# Reading a nanobody's grip on the helices of MalR

The surface in question is a patch on two helices and a nearby loop. It has a little exposed grease, several polar side chains, and a strong run of acidic groups with one basic residue among them. The target is the putative regulatory protein MalR from Bacteroidota, and the sequence here may be only one of its domains. The binder is a nanobody, which meets the patch with its three variable loops, CDR1, CDR2 and CDR3.

Every structure and every outcome below comes from a prediction model; nothing was measured in a laboratory.

Target, MalR: MNPRKENSTNHINELYWKDRCGIAFTLATIGGRWKINILSYLLNEGKLRYSELRKRLVGISERMLIAKLKELEHDKLINRIVYQQVPPKVEYELTELGRSLEEILNLMDRWGEDNLPESML

Starting nanobody: EVQLLESGGGLVQPGGSLRLSCAASGRSSSLNIMGWFRQAPGKGREFVATINGARGTTYYGDSVKGRFTISRDNSKNTAYLQMNSLRAEDTAVYYCAANRLFSSNYSSEESYRYWGQGTQVTVSS

Predicted starting complex, target first:
């Protein structure tokens, strides 16, 4: 294990998840504070630049956004597209696997909207 | 709490035109899909048209393709349906529908969480 890279490689270990249920795998893959939001923006808006994602994800640090994008790319949920220009342009889009999460994301939104506390109404 | 308010319905002669509007209010930012369904007396709701606000992509039911145009002004959270070359069979109550997330099953009522009260369109001599 490389201690200098521990946070950048905090991705799913297949051996850890092989004996757990599908929900646990899904949580490890798309769970946490930021990944679901990244996937939702890409689902709704299509291909987005890094700067556009950063602006939409209020409060995320650059280090955190880079880490989450690397995790999503490693899990084959997004493509990273690098354009050869100055300055370099980088965009992200969902893969076909990433787009297959559409129903899950819609159901999560529906449940959340159905269960909003009165203070948010 | 998202509220949708339709306007622009009325009585028009065959071959005429009407423009419907649907203004979204409340927690209406990030409604990524807005569209229209219609219901004629004694029939189920029929998909008319929908638009993805972020991408601008439009989708139409076969019966209205070429005659109706959907558009959206994201700054006003308002969708518009321009209805041209109207026919008697276009007579219906037109309902605005919306959802926060895009759905590839956009022609199904189940893909839309928010609905307006409807506006009557009558095409008659």

Residues are numbered sequentially along each chain as shown, not by an antibody scheme. On the target, Leu43, Asn44 and Glu45 form one edge of the patch. Glu102, Leu105, Asn106, Asp109, Arg110, Glu113 and Asp114 line a second helix, with Leu116 and Leu121 in loops close by. In each round, replacements are made on the parent sequence, the best design so far.

## CDR1 and CDR3 along the acidic helix

How would you tag the variant with lysine in place of Arg27, leucine in place of Asn32, threonine in place of Ala54 and tryptophan in place of Ser104: better, worse or tie? In the parent sequence, Arg27 in CDR1 forms a salt bridge with target Glu113 and lies against Leu116. Asn32 rests on Asn44, and Ala54 in CDR2 on Glu45. Ser104 in CDR3 hydrogen-bonds to Glu102, through its backbone as well.

Prediction: much worse. The parent stays as it was. The model finds no placement it trusts, so there are no new contacts to read. One plausible strain is tryptophan's bulk where a small serine sat, but four changes came together.

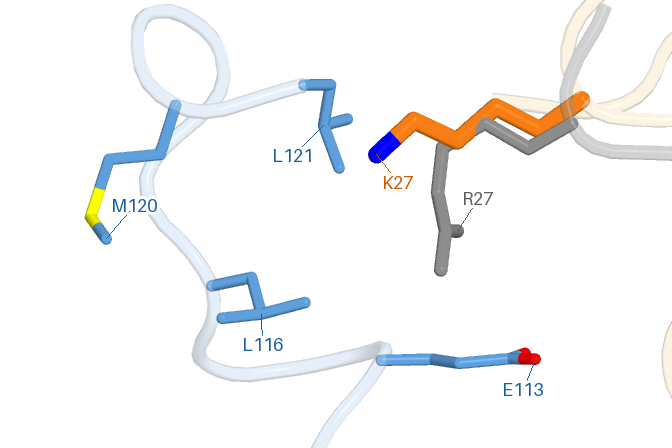
Lysine in place of Arg27, with the old side chain in gray, the new one in orange and target residues Glu113, Leu116, Met120 and Leu121 in blue. The close-ups each come from a single predicted structure, whose polar contacts are dashed; the description keeps to bonds found in a majority of the models.

Next, two neighbors in CDR3. Arg100 packs on target Asp109 and Glu113 and forms a salt bridge with Glu113, while Leu101 sits against Leu105 and Asn106. Following lysine in place of Arg100 and valine in place of Leu101, how does the binder compare with the parent in its predicted binding?

Prediction: it binds far less well, and the parent is kept. The modelled complex is too uncertain to show what the new residues touch. Both replacements are conservative, keeping a positive charge and a greasy side chain, so this pair of positions may be sensitive to size as well as type.

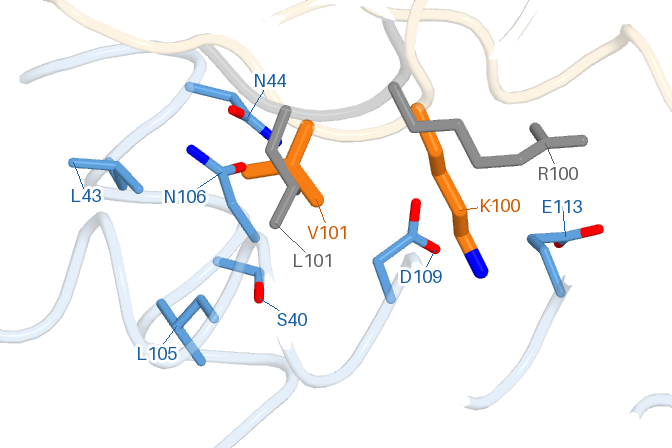
Lysine in place of Arg100 and valine in place of Leu101, near target residues Leu43, Leu105, Asn106, Asp109 and Glu113.

Should lysine in place of Arg100, now paired with serine in place of Leu101, go into the affinity-maturation round? The old contacts are the same: Arg100 with the acidic residues, Leu101 with Leu105 and Asn106.

Prediction: no; it seems to undermine binding badly. The parent does not change, and again the pose is unreliable. Serine is small and polar, so it probably offers Leu105 little greasy contact, though the lysine may share the blame.

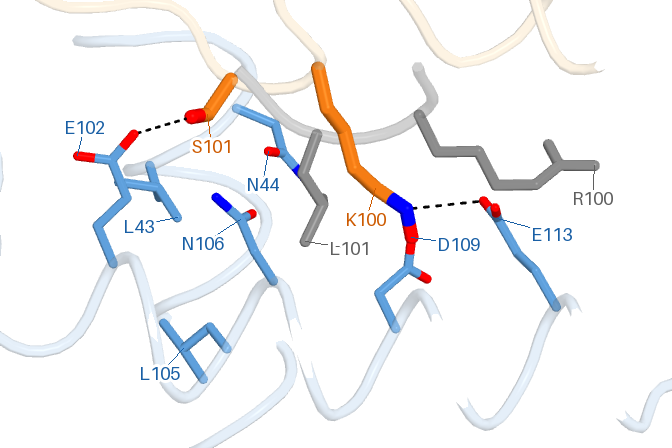
Lysine in place of Arg100 and serine in place of Leu101, near target residues Leu105, Asn106, Asp109 and Glu113.

## The aromatic side chains of CDR3

Evaluate tryptophan in place of Phe102 together with tryptophan in place of Tyr114: better binder, worse binder or equivalent? Phe102 makes a backbone hydrogen bond to target Asn44. Tyr114, at the far end of CDR3, only grazes Glu113.

Prediction: better binder. Both tryptophans join the parent sequence. Trp102's backbone now hydrogen-bonds to Asn106 as well as Asn44, and Trp114 packs on Glu113, while Arg100 gives up its packing there. Tryptophan's larger aromatic surface may help, but the round does not separate the two.

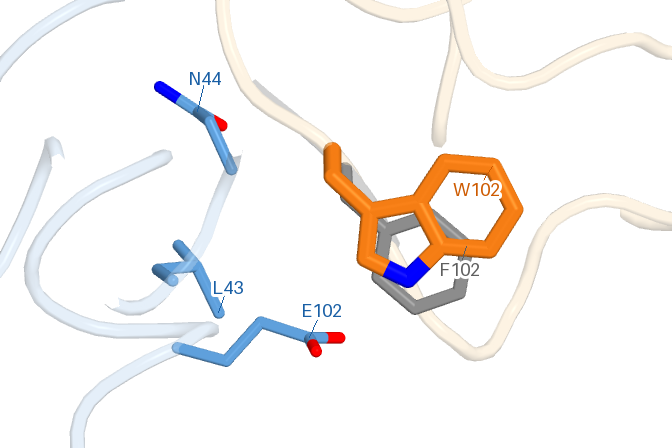
Tryptophan in place of Phe102, beside target residues Leu43, Asn44 and Glu102.

Up, down or flat: how do serine in place of Arg27, serine in place of Asn52, phenylalanine in place of Leu101 and aspartate in place of Glu110 affect predicted binding? Arg27 still holds its salt bridge with Glu113 and its contact with Leu116. Asn52 in CDR2 touches Asn44 lightly, and Glu110 in CDR3 does the same with Arg110. Leu101 packs on Leu105, Asn106 and Asp109.

Prediction: down, and by a large margin. The parent is unchanged, and the model offers no dependable view of the new interface. Serine carries no charge, so it cannot replace Arg27's salt bridge; that is a likely cost, but not the only candidate.

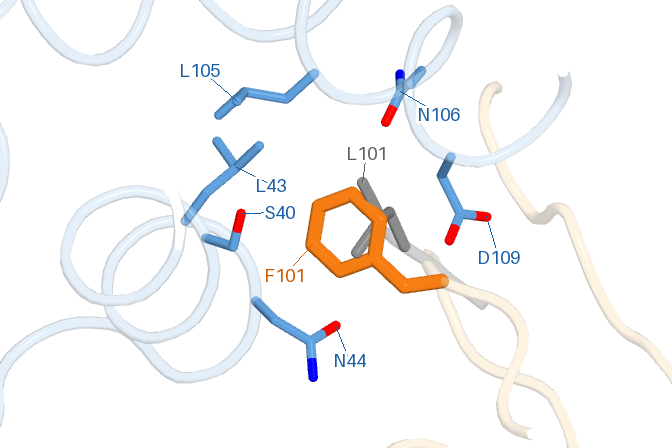
Phenylalanine in place of Leu101, near target residues Leu43, Leu105, Asn106 and Asp109.

## CDR2 at the Asn44 edge, and its CDR3 neighbors

Tag the variant with alanine in place of Ile33 and leucine in place of Ser103: better, worse or tie? Ile33 in CDR1 has no steady contact with the target. Ser103 in CDR3 hydrogen-bonds to Glu102.

Prediction: better. Both replacements are carried forward. Leu103 merely brushes Glu102 and Asn106, and Ala33 still has no steady contact. The changes appear elsewhere: Ala54 gains a backbone-to-backbone hydrogen bond with Asn44, and Arg55 now hydrogen-bonds to the backbone of Glu45 and Lys47 rather than Leu43. Leu101 no longer packs on Asp109. Binder Arg113 also moves out of close range of target Arg110, and relief from that like-charge pairing may contribute.

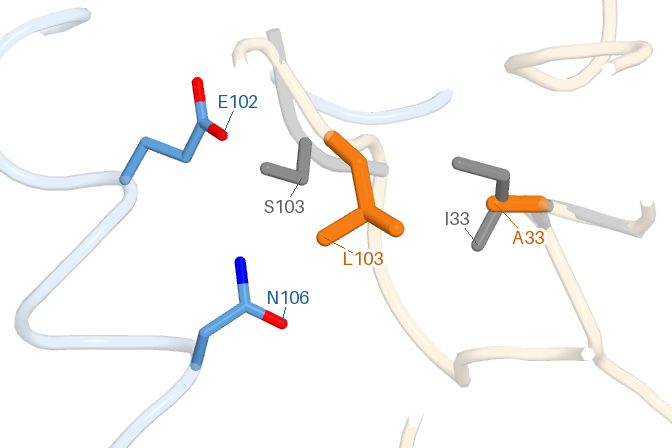
Alanine in place of Ile33 and leucine in place of Ser103, with target residues Glu102 and Asn106.

Following valine in place of Ala54, phenylalanine in place of Leu103, glycine in place of Ser111 and lysine in place of Arg113, how does the binder compare with the parent sequence? Ala54 has its backbone bond to Asn44 and packs on Glu45. Leu103 and Ser111 make only light contact, the latter with Arg110. Arg113 forms a salt bridge with Asp114.

Prediction: it binds worse, so the parent stays. Yet Phe103 packs on Glu102, Gly111 makes a backbone hydrogen bond to Arg110, and Lys113 keeps the salt bridge while packing on Arg110 and Glu113. Val54 still packs on Glu45 but loses the backbone bond, and Trp102 no longer packs on Leu43. The mixed contacts do not settle which replacement hurts.

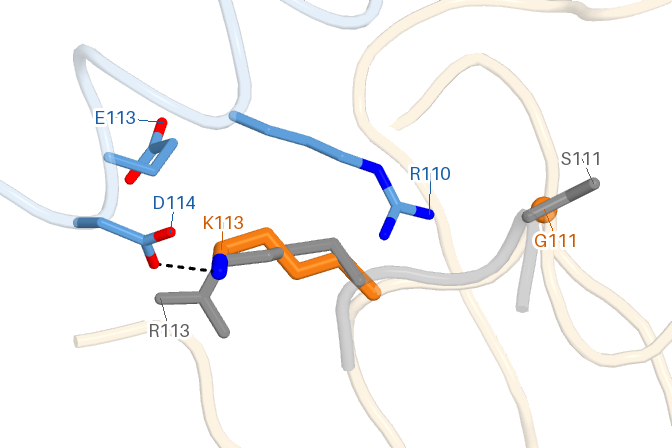
Glycine in place of Ser111 and lysine in place of Arg113, near target residues Arg110, Glu113 and Asp114.

Should glutamine in place of Arg27 and proline in place of Ala54 go into the affinity-maturation round? Arg27 bridges to Glu113 and lies on Leu116; Ala54 bonds through its backbone to Asn44 and rests on Glu45.

Prediction: no; together they seem to weaken binding severely. Nothing is carried forward, and the new contacts cannot be read with confidence. Glutamine is neutral, so the salt bridge to Glu113 is probably forfeited, though proline could also be responsible.

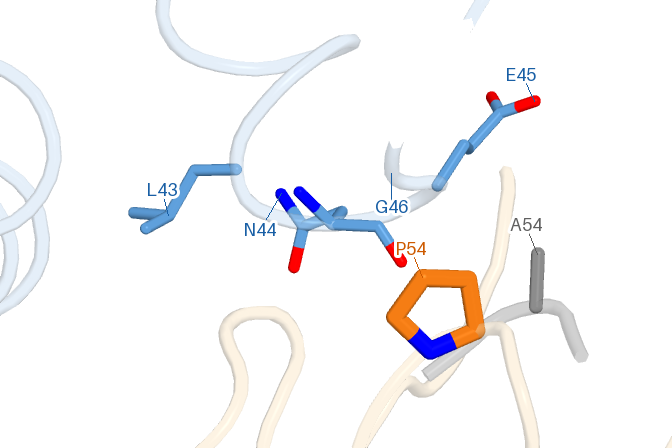
Proline in place of Ala54, near target residues Leu43, Asn44, Glu45 and Gly46.

Evaluate glutamine in place of both Asn32 and Asn99: better binder, worse binder or equivalent? Asn32 packs on target Asn44. Asn99, early in CDR3, hydrogen-bonds to Asn106.

Prediction: worse binder. The parent remains. Gln32 still packs on Asn44, but Gln99 loses its hydrogen bond and only skims Asn106 and Asp109. Ala54 and Glu110 each lose a backbone bond, although Asn52 gains a bond to the backbone of Asn44. Glutamine keeps the amide but is longer, which may spoil the fit at Asn106.

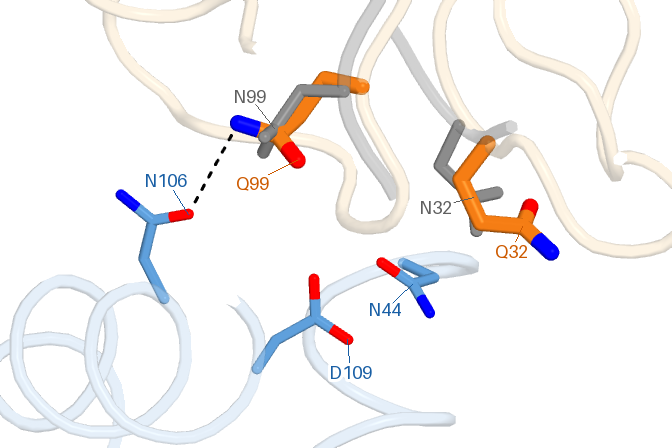
Glutamine in place of Asn32 and Asn99, near target residues Asn44, Asn106 and Asp109.

Up, down or flat: what do asparagine in place of Arg27 and valine in place of Ala54 do to predicted binding? The old contacts are Arg27's salt bridge to Glu113 and packing on Leu116, and Ala54's backbone bond to Asn44 and packing on Glu45.

Prediction: down, and the parent is retained. Asn27 has no steady contact with the target. Val54 keeps its packing on Glu45 without the backbone bond. The neutral asparagine cannot form the old salt bridge, a probable part of the loss, though valine came with it.

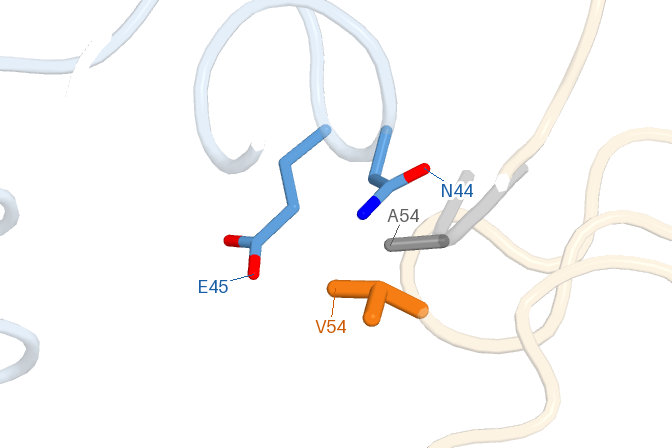
Valine in place of Ala54, with target residues Asn44 and Glu45.

## The core of CDR3

Tag the variant with asparagine in place of Arg100, histidine in place of Leu101, glutamine in place of Tyr112 and glycine in place of Trp114: better, worse or tie? Arg100 packs on Asp109 and bridges to Glu113. Leu101 nestles among Leu43, Leu105 and Asn106. Tyr112 brushes Arg110, and Trp114 packs on Glu113.

Prediction: much worse, with the parent untouched. The model cannot place this variant reliably. Together, the replacements strip out a charge, a greasy side chain and two aromatic ones, and any of these losses could matter.

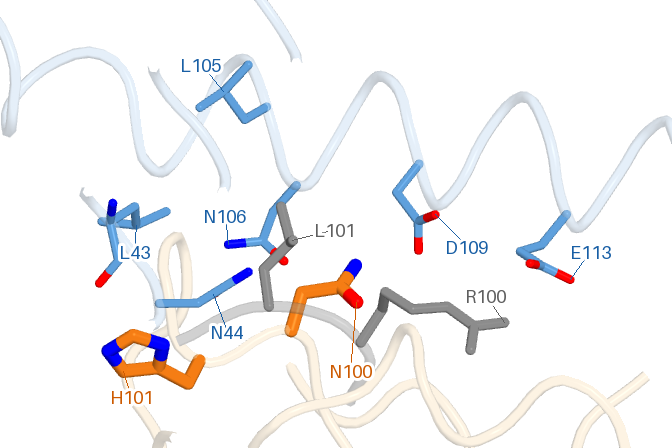
Asparagine in place of Arg100 and histidine in place of Leu101, laid onto the earlier design's pose near target residues Leu43, Leu105, Asn106, Asp109 and Glu113.

Trp102 packs on target Leu43, and its backbone hydrogen-bonds to Asn44 and Asn106. Asn32 packs on Asn44. Following lysine in place of Trp102 and leucine in place of Asn32, how does the binder compare with the parent sequence?

Prediction: it binds far worse, and neither replacement is kept. There is no trustworthy pose to interpret. Lysine is charged and not aromatic, so it is probably a poor stand-in beside Leu43, but leucine's share is unknown.

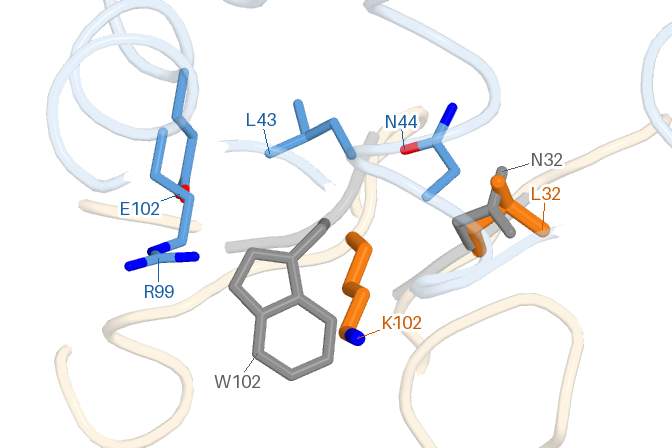
Lysine in place of Trp102 and leucine in place of Asn32, near target residues Leu43, Asn44 and Glu102.

## Where CDR1, CDR2 and CDR3 meet Asn44

Should histidine in place of Asn32 and phenylalanine in place of Leu103 go into the affinity-maturation round? Asn32 packs on Asn44, and Leu103 lightly touches Glu102 and Asn106.

Prediction: no; the pair seems to undermine binding, and the parent holds. His32 adds a hydrogen bond to Asn44, and Phe103 packs on Glu102. Against that, Ala54 loses its backbone bond to Asn44 and Trp102 its packing on Leu43. The local gains do not explain the poorer result.

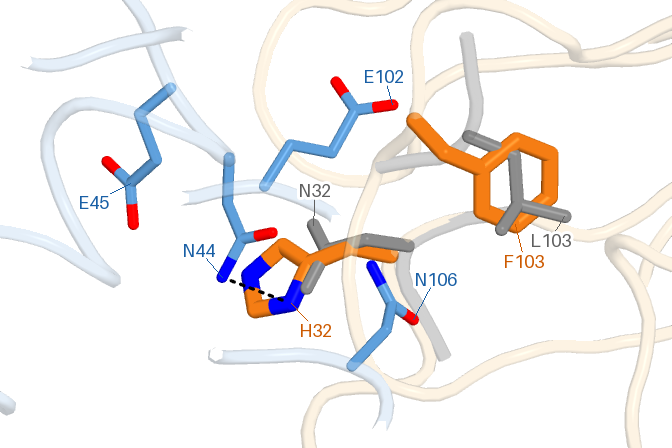
Histidine in place of Asn32 and phenylalanine in place of Leu103, near target residues Asn44, Glu45, Glu102 and Asn106.

Evaluate leucine in place of Gly53, valine in place of Arg55, phenylalanine in place of Tyr106 and glycine in place of Ser107: better binder, worse binder or equivalent? In CDR2, Gly53 barely meets Asn44, and Arg55 hydrogen-bonds to the backbone of Glu45 and Lys47. Tyr106 and Ser107, in CDR3, have no steady target contact.

Prediction: better binder. All four replacements enter the parent sequence. Val55 packs on Glu45, while the other three new residues have no steady contact. Asn52 now hydrogen-bonds to the backbone of Asn44, and Leu103 packs on Glu102 and Asn106. Ala54's backbone bond and Trp102's packing on Leu43 disappear here too, so those losses alone need not sink a design. The contacts do not show which replacement helps.

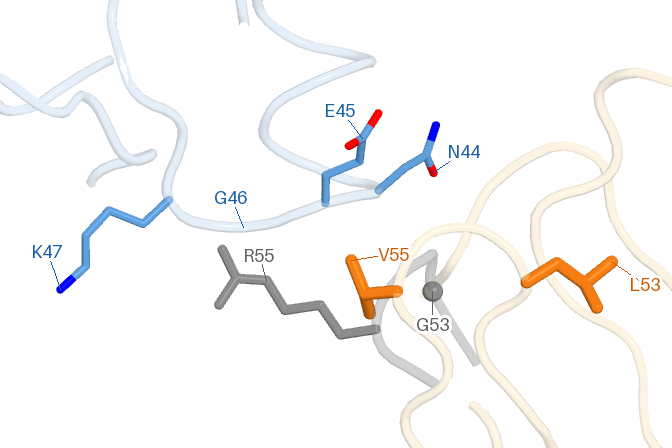
Leucine in place of Gly53 and valine in place of Arg55, near target residues Asn44, Glu45, Gly46 and Lys47.

Up, down or flat: how do glutamine in place of Asn52, alanine in place of Leu103, asparagine in place of Ser104 and isoleucine in place of Trp114 affect predicted binding? Asn52 bonds to the backbone of Asn44, Leu103 packs on Glu102 and Asn106, Ser104 hydrogen-bonds to Glu102, and Trp114 packs on Glu113.

Prediction: down, steeply. The parent stands, and the new contacts are too uncertain to describe. Alanine is much smaller than leucine, so packing at position 103 probably suffers, but three other contact residues changed as well.

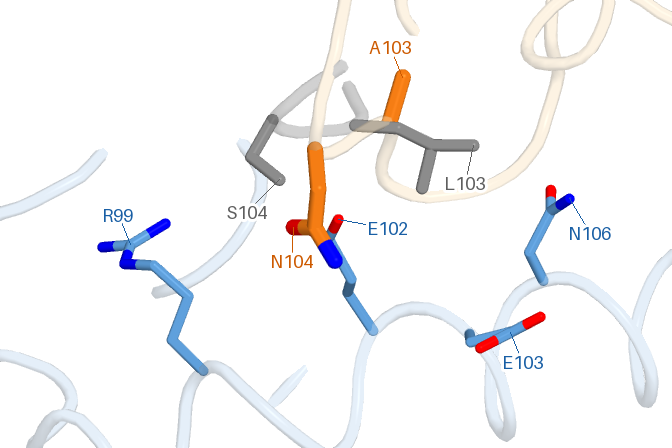
Alanine in place of Leu103 and asparagine in place of Ser104, laid onto the earlier design's pose near target residues Glu102 and Asn106.

Tag the variant with serine in place of Asn32, serine in place of Ala54, serine in place of Asn105 and asparagine in place of Arg113: better, worse or tie? Asn32 packs on Asn44, Ala54 on Glu45, and Asn105 just reaches Glu102. Arg113 packs on Arg110 and forms a salt bridge with Asp114.

Prediction: tie. The parent is kept. Ser32 packs on Asn44 and hydrogen-bonds to it, while Ser54 and Ser105 keep the old contacts. Asn113 loses the salt bridge but hydrogen-bonds to Asn106 and still packs on Arg110. Arg27 gains packing on Glu113, and Glu110 loses its backbone bond to Arg110. The gains and losses may roughly cancel.

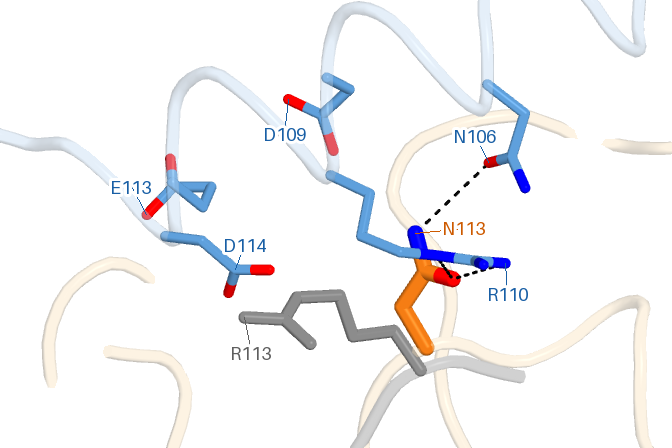
Asparagine in place of Arg113, near target residues Asn106, Asp109, Arg110, Glu113 and Asp114.

## The whole interface, and what this target wants

The best design carries Ala33, Leu53, Val55, Trp102, Leu103, Phe106, Gly107 and Trp114. It is predicted to bind far better than the starting nanobody, with moderate confidence in its modelled interface.

Best design: EVQLLESGGGLVQPGGSLRLSCAASGRSSSLNAMGWFRQAPGKGREFVATINLAVGTTYYGDSVKGRFTISRDNSKNTAYLQMNSLRAEDTAVYYCAANRLWLSNFGSEESYRWWGQGTQVTVSS

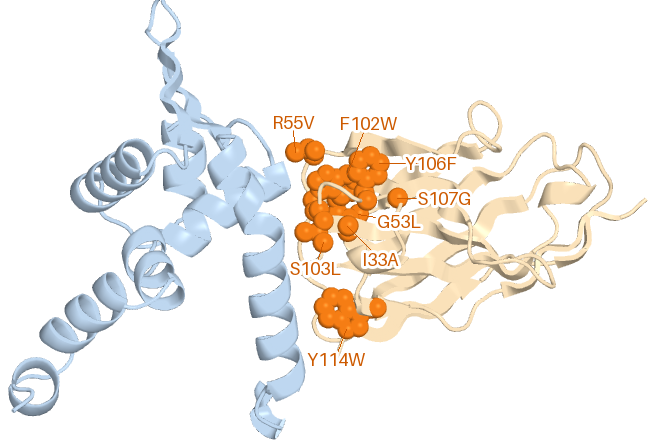
The whole final complex, with the target in pale blue, the binder in pale orange and the side chains that differ from the start as orange spheres.

The predictions favor a binder that answers the acidic helix with positive charge. Arg27 and Arg100 face Glu113, and Arg100 also reaches Asp109. Every variant that replaces either one is predicted to do worse, even with lysine, though always alongside other changes. Arg113 looks more forgiving: asparagine there belongs to a variant predicted to tie.

Between the charges, position 101 seems to want leucine, set against Leu43, Leu105 and Asn106. Smaller, polar and larger aromatic replacements all appear in much weaker predicted binders. Tryptophan at 102 and 114 is favored as a pair, and variants that remove either one fare badly. Leucine suits 103 better than the alternatives tried after it, phenylalanine and alanine, but neither was tested alone.

Around Asn44 and Glu45, small or modest side chains look safest. Asn32 seems to tolerate serine, but not the bulkier replacements in the combinations tried. Ala54 likewise appears to accept serine, while variants with valine, threonine or proline fall behind. Valine at 55 comes with a predicted gain. Asn99 and Ser104 are best left alone, since their hydrogen bonds to Asn106 and Glu102 accompany the stronger designs.

What to avoid, then, is giving up the arginines facing Glu113, reshaping Leu101, or trading the tryptophans for small, charged or non-aromatic side chains. Because nearly every lesson comes from replacements made together, single changes would be the natural way to test each one.